Client: Which surface of the target does this nanobody cover?

Consultant: The target is an HTH crp-type domain-containing protein from Eubacteriales, possibly a single domain of it. The nanobody lies across a helix face and the neighbouring loops and strands, out to the end of the chain. All structures and binding changes here are computational predictions, with no laboratory measurement behind them.

Client: I have the sequences, each numbered sequentially along its chain.

Target: MLNIVSMKNISLTQKIEFTSKRTTREKLLAYLATEAKKSGSSHFCIPFNRQELADYLSVERSAMSAELSKLRDDGVLKFHKNQFDLL

Starting nanobody: QVQLVESGGGLVQAGASLRLSCAASGSGLNSPGSAMGWYRQAPGKQRELVAAISLSGDDTNYADSVKGRFTISRDRAKNMVYLQMNSLKPEDTAVYYCNFRVIGGYRLLQSWGQGTQVTVSS

The predicted pose of the binder on its target:
């Protein structure tokens, strides 16, 4: 119980930080950088599908998908479902 | 700061091969989630990805136009990245730029080399 509430509070704090006036691209990049750091790797899985990630970052799904496609087309990353490779 | 120096460009005939080299130096070269790559820019066109390689070397990405002809590789001990360009075509004529990048919080942090000219005559 306490650990679940504490983990929820940490997650809500991260969500509040991501609802700042940052752009969709900035929020997405900050999230991906955090996940790469946590895993110690440029290859990692995230615990969200696209809608869940958009909700977590407080962004529109369509805008987030557009930024992901732009980053992929620029050669910055690859992705498939919840798997990401930072390149 | 990361500094990048390209070499190996030149003028060649269609069908020939060239090998580009990029020497990297500076702090942060081994940052998790970092990558290196080659981009190119022909006159009047936007800079485009050619190939990218992850820090570990395990993940690569190639533009469709170069798949099967170009190979990116790296030597982490020497901080070198290479682009082997085979079966060169006139369409490959461009300035080739070495790139280093890492996501630094809210921004993509990039360093670029000065560029090396590759010219492929028919």
């Amino acid at each position: 119980m306490l650990n679940i509430v504490s983990m929820k509070n940490i997650s809500l704090t991260q969500k509040i930080e991501f609802t700042s006036k940052r752009t969709t691209r900035e929020k997405l990049l900050a999230y991906l950088a955090t996940e790469a750091k946590k895993s110690g790797s440029s290859h990692f899985c995230i615990p969200f599908n696209r809608q869940e990630l958009a909700d977590y970052l407080s962004v529109e799904r369509s805008a987030m998908s557009a930024e992901l496609s732009k980053l992929r087309d620029d050669g910055v990353l690859k992705f498939h479902k919840n798997q990401f490779d930072l390149l | 700061q990361v500094q990048l120096v390209e070499s190996g460009g030149g003028l060649v005939q269609a069908g020939a091969s060239l090998r580009l080299s990029c020497a990297a130096s500076g702090s942060g070269l081994n940052s998790p989630g970092s990558a290196m790559g080659w981009y190119r820019q022909a006159p009047g066109k936007q800079r485009e990805l050619v190939a990218a390689i992850s820090l570990s070397g395990d993940d690569t990405n190639y533009a469709d136009s170069v798949k099967g002809r170009f190979t990116i590789s790296r030597d982490r001990a020497k901080n070198m990245v290479y682009l082997q360009m085979n079966s060169l075509k006139p369409e490959d004529t461009a300035v080739y730029y070495c790139n280093f990048r890492v996501i630094g919080g809210y921004r993509l942090l990039q360093s670029w080399g000065q560029g090396t000219q590759v010219t492929v005559s028919s």

Each variant is compared with the incumbent, the best design so far. What does I103Q do in the binder's CDR3?

Consultant: Predicted affinity falls sharply. Ile103 rests against the target's Leu29, Ala33 and Leu86, whereas the glutamine variant has no reliable docked position. A polar amide is probably a poor match for this hydrophobic patch, which offers little to replace its hydrogen bonds with water.

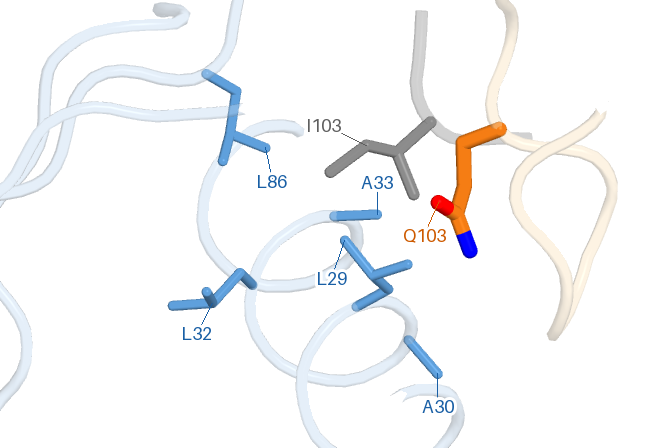
I103Q near the target's Leu29, Ala33 and Leu86, with the old side chain gray, the new one orange and target residues blue. Here and below, any dashes link polar atoms that lie close in one sampled model; the discussion ignores those that don't recur across predictions.

Client: And R101L, in the same loop?

Consultant: It is predicted to bind far worse. Arg101 hydrogen-bonds to the backbone of the target's Gly75 and Leu87 and lies against Val76 and Leu87. With leucine, no convincing complex emerges, plausibly because its side chain cannot donate those bonds.

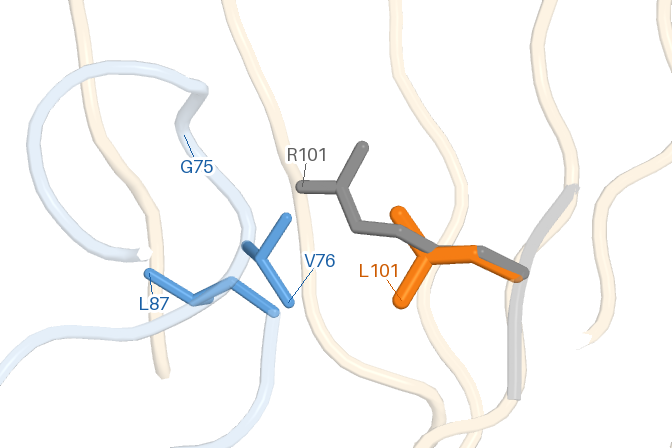
R101L laid onto the earlier design's pose, beside the target's Gly75, Val76 and Leu87.

Client: How does Y106L fare, also in CDR3?

Consultant: It underperforms in silico. Tyr106 hydrogen-bonds to the target's Glu17 and covers Arg22, Glu26 and Ala30. Leucine keeps only the contacts with Arg22 and Glu26, so the ring's breadth, its hydroxyl or both seem useful.

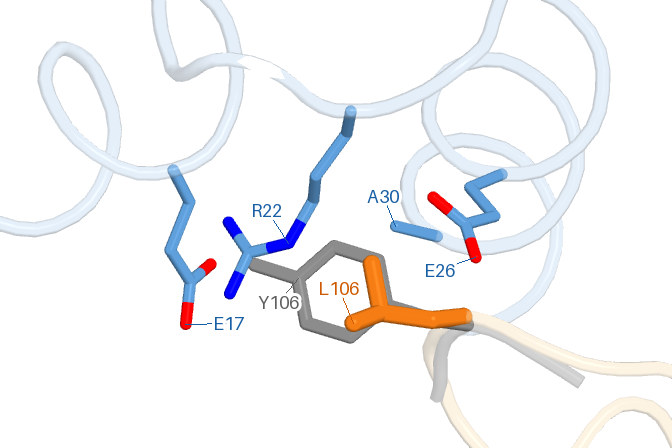
Y106L with the target's Glu17, Arg22, Glu26 and Ala30.

Client: What about G105H next door?

Consultant: Computed binding goes down steeply. Gly105 makes a backbone-to-backbone hydrogen bond with the target's Ala30, and the histidine variant cannot be placed with confidence. A ring may crowd the helix, or the loop may need a shape that glycine adopts more easily.

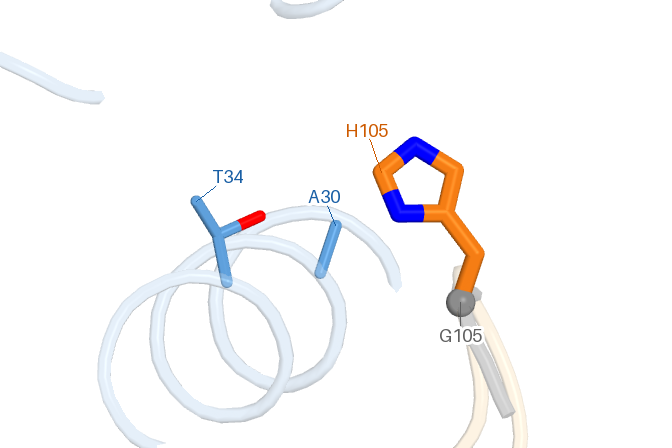
G105H beside the target's Ala30 and Thr34.

Client: What happens with S54N in CDR2?

Consultant: It is predicted to boost binding and becomes the incumbent. Serine and asparagine both only graze the target's Ser42, Leu86 and Leu87, so direct contacts don't explain the gain. However, the binder's Asp59 gains a salt bridge with target Lys78 and a contact with Leu87, suggesting that the loop settles better.

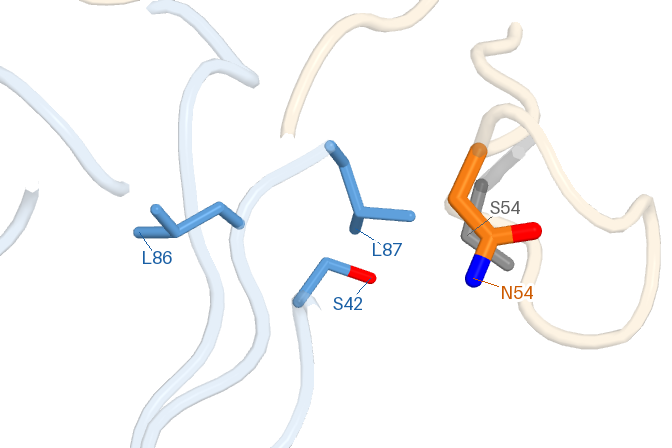
S54N near the target's Ser42, Leu86 and Leu87.

Client: With Asn54 in place, what does Q110R do in CDR3?

Consultant: This variant underperforms badly in silico. Gln110 has no consistent contact with the target, and arginine leaves the docking uncertain. The contacts give no explanation for a loss this large.

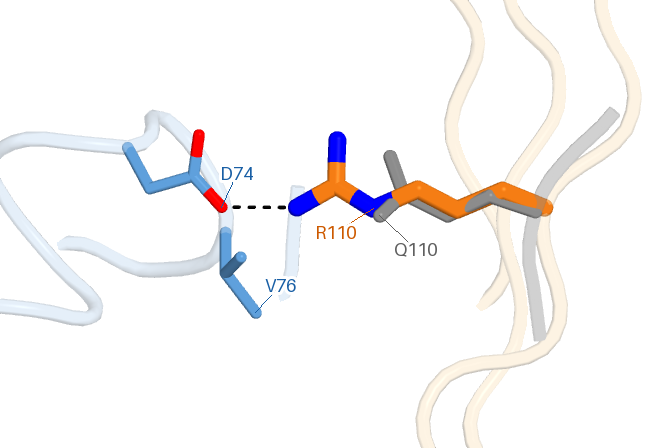
Q110R near the target's Asp74 and Val76.

Client: And G33L in CDR1?

Consultant: Predicted affinity rises, so Leu33 joins Asn54 in the incumbent. The binder's Gly33 only brushes the target's Ser42 and Leu86, while leucine reaches Ala33 on the target helix. The binder's Ile103 gives up its contact with that alanine, but the new nonpolar side chain appears to more than compensate.

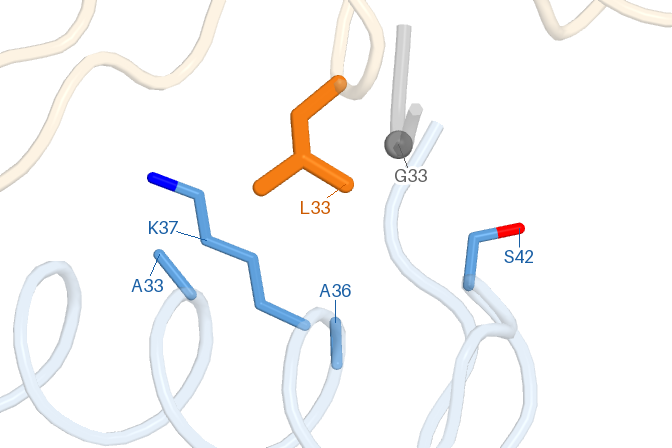
G33L with the target's Ala33, Ala36, Lys37 and Ser42.

Client: How does Q110R behave on this new background?

Consultant: It is predicted to bind worse than the incumbent. Unlike glutamine, Arg110 reaches the target, hydrogen-bonding to the backbone of Asp74. Meanwhile the binder's Arg101 shifts a backbone bond from target Gly75 to Val76 and stops nestling against that valine. Disturbing Arg101 may cost more than the new bond earns, though whether that also lies behind the earlier loss is unknown.

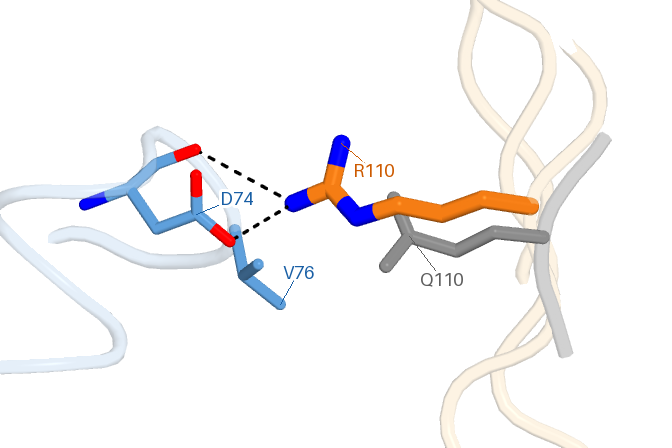
Q110R on the Leu33 background, near the target's Asp74 and Val76.

Client: And R101L on the same background?

Consultant: Computed binding again drops heavily. Arg101 here bonds to the backbone of target Gly75 and Leu87 and touches Val76, while leucine yields no dependable binding position. The changes in CDR1 and CDR2 apparently cannot make up for losing the arginine.

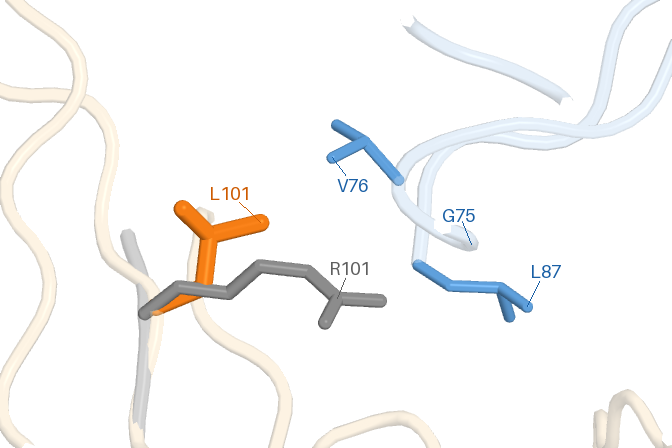
R101L on the Leu33 background, laid onto the earlier design's pose by the target's Gly75, Val76 and Leu87.

Client: What does I103L give in CDR3?

Consultant: Predicted affinity is essentially unchanged, and Ile103 stays. Leucine keeps isoleucine's contacts with target Leu29 and Leu86 and adds Ala33, while the binder's Gly105 loses its backbone bond to Ala30. Taken with the glutamine result, this suggests that hydrophobic character matters more here than exact branching.

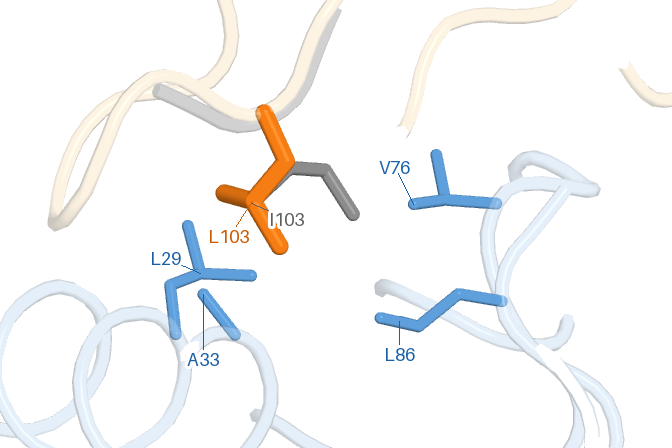
I103L among the target's Leu29, Ala33, Val76 and Leu86.

Client: What about A35L in CDR1?

Consultant: It is predicted to diminish binding severely. The binder's Ala35 sits against the target's Leu87, and with leucine there is no trustworthy arrangement of the two proteins. The likeliest reading is that a methyl group fits this space and a larger side chain does not.

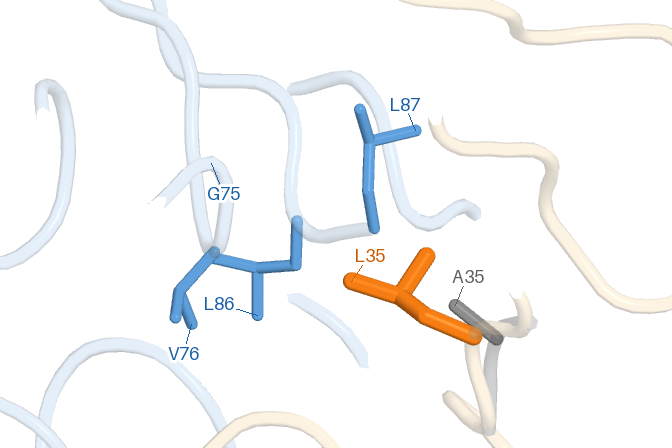
A35L laid onto the earlier design's pose, near the target's Gly75, Val76, Leu86 and Leu87.

Client: How does R101K compare in CDR3?

Consultant: It underperforms in silico, though less severely than leucine. Lysine touches target Val76 and Leu87 but lacks arginine's backbone bonds to Gly75 and Leu87. Elsewhere, the binder's Ile103 gains contact with Leu87, Asp59 and Asn61 lose it, and framework Leu49 leaves target Gly75. Positive charge alone seems insufficient, since arginine's broad guanidinium group can bridge separate acceptors.

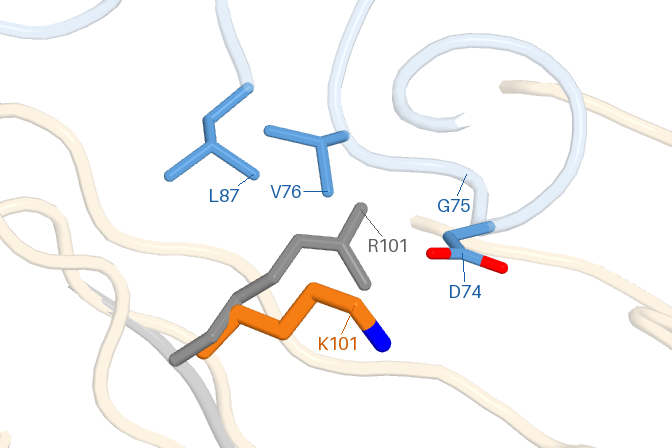
R101K with the target's Asp74, Gly75, Val76 and Leu87.

Client: And L108I, further along that loop?

Consultant: Computed binding stays about level, so Leu108 is kept. Both side chains touch target Val76, and isoleucine also reaches Leu29. The binder's Asn54 gains a hydrogen bond to Ser42 and Ile103 meets Val76, but these additions bring no clear benefit. Either aliphatic shape appears to suit the spot.

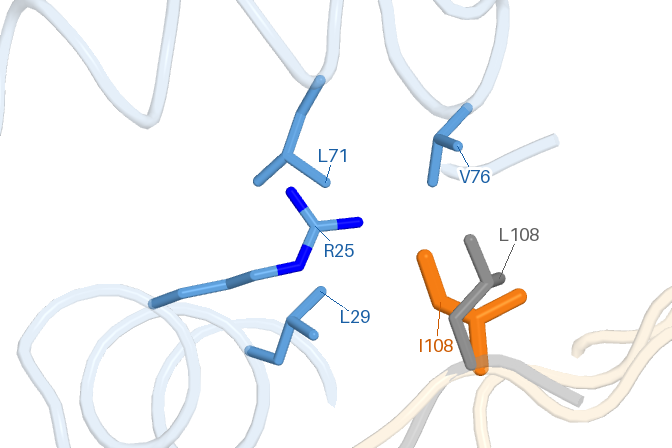
L108I near the target's Arg25, Leu29, Leu71 and Val76.

Client: What does P32I do in CDR1?

Consultant: The variant outperforms the incumbent in silico and replaces it. Pro32 makes no lasting target contact, whereas isoleucine lies against the target loop at Gly40 and Ser41. The binder's Asn54 gains a hydrogen bond to Ser42, Ile103 trades target Leu86 for Ala33, and Gly105 loses its bond to Ala30. Covering more of the target loop may explain the gain, as may freeing the backbone from proline's ring.

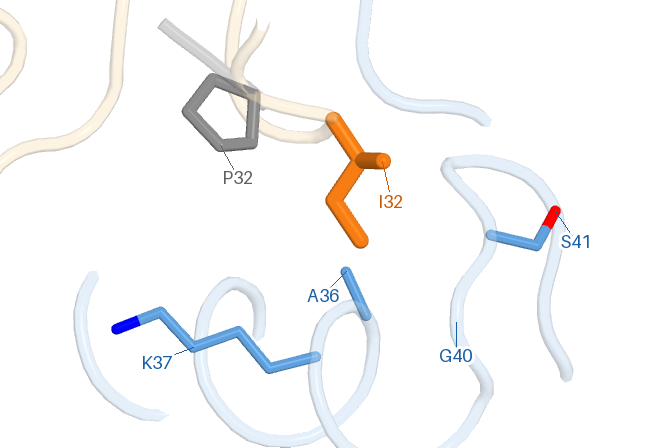
P32I beside the target's Ala36, Lys37, Gly40 and Ser41.

Client: With Ile32 carried forward, how does T60E fare in CDR2?

Consultant: It is predicted to bind about equally well, and Thr60 remains. Threonine and glutamate make the same backbone hydrogen bond to target Lys78. That bond does not use the binder's side chain, which probably explains the tolerance, and the added charge forms no salt bridge.

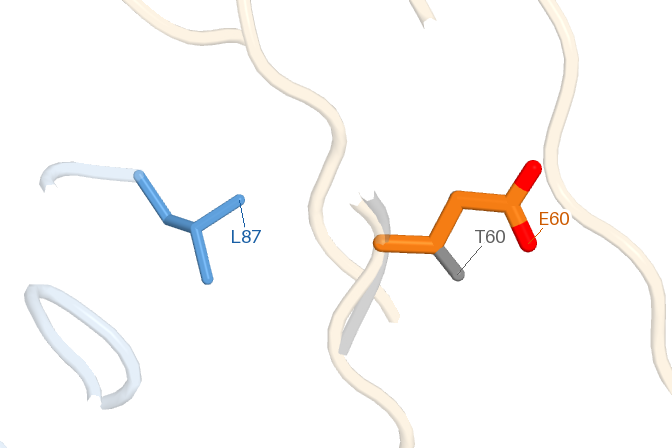
T60E with the target's Leu87.

Client: What about its neighbour, with D59K?

Consultant: Predicted affinity falls a long way. Asp59 forms a salt bridge with target Lys78 and touches His43 and Leu87, although it sits near the like-charged Asp85. Lysine pairs with Asp85 but gives up those other contacts. The binder's Asn54 also loses its Ser42 bond, while it and Ile103 pick up Leu87 and Leu86 respectively. The original network seems worth much more than relief of one repulsion.

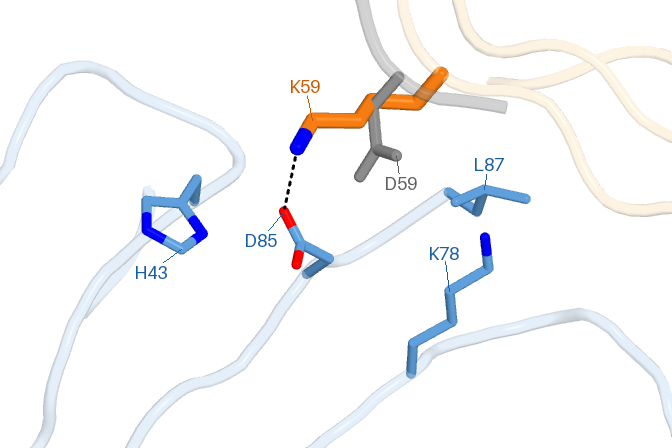
D59K among the target's His43, Lys78, Asp85 and Leu87.

Client: And D58Q, just before it in CDR2?

Consultant: Computed binding goes down, and Asp58 is retained. The aspartate hydrogen-bonds to target His43, while glutamine finds no stable partner, although the binder's Ile103 regains Leu86. A short carboxylate probably meets the histidine better than a longer, neutral amide.

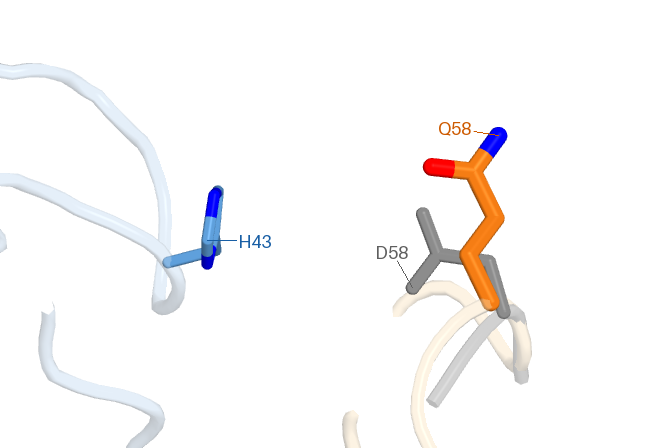
D58Q beside the target's His43.

Client: Which design comes out best overall?

Consultant: The one carrying the substitutions S54N, G33L and P32I. It is predicted to bind far better than the start, with a confidently modelled interface.

Final nanobody: QVQLVESGGGLVQAGASLRLSCAASGSGLNSILSAMGWYRQAPGKQRELVAAINLSGDDTNYADSVKGRFTISRDRAKNMVYLQMNSLKPEDTAVYYCNFRVIGGYRLLQSWGQGTQVTVSS

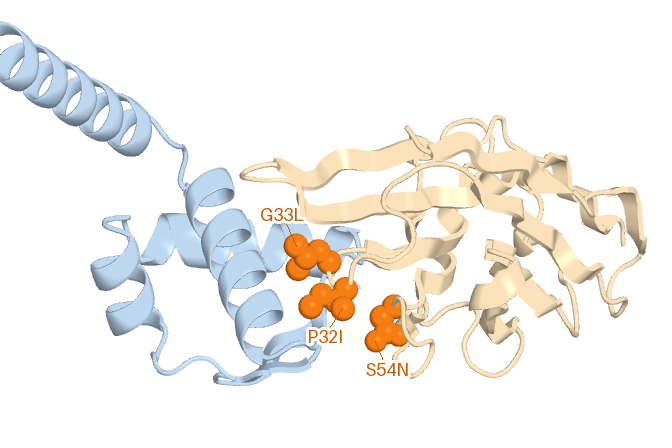
The whole final complex, with the target pale blue, the binder pale orange and the side chains that differ from the start as orange spheres.

Client: So what does this target want from a binder?

Consultant: In CDR3, the predictions favor Arg101 for bonding to the target backbone at Gly75 and Leu87, with aliphatic residues at binder positions 103 and 108 over target Leu29, Ala33 and Val76. They also favor Gly105 and the broad ring of Tyr106, which covers target Arg22, Glu26 and Ala30, although the hydrogen bonds these two start with are absent from the final model.

In CDR1, they favor hydrophobic side chains at the edge, with Ile32 on target Gly40 and Ser41 and Leu33 on target Ala33 and Lys37, but a small Ala35 against Leu87. In CDR2, short polar residues do best: Asn54, Asp58 and Asp59 face target Ser42, His43 and Lys78 respectively, while binder position 60 accepts threonine or glutamate.

On the binder, the predictions argue against replacing Arg101 even with lysine, putting a polar amide at 103, adding bulk at 35 or 105, removing the carboxylate at 58, reversing the charge at 59 or placing arginine at 110. A new hydrogen bond or salt bridge appears to be a poor trade when it displaces the contacts already holding the interface together.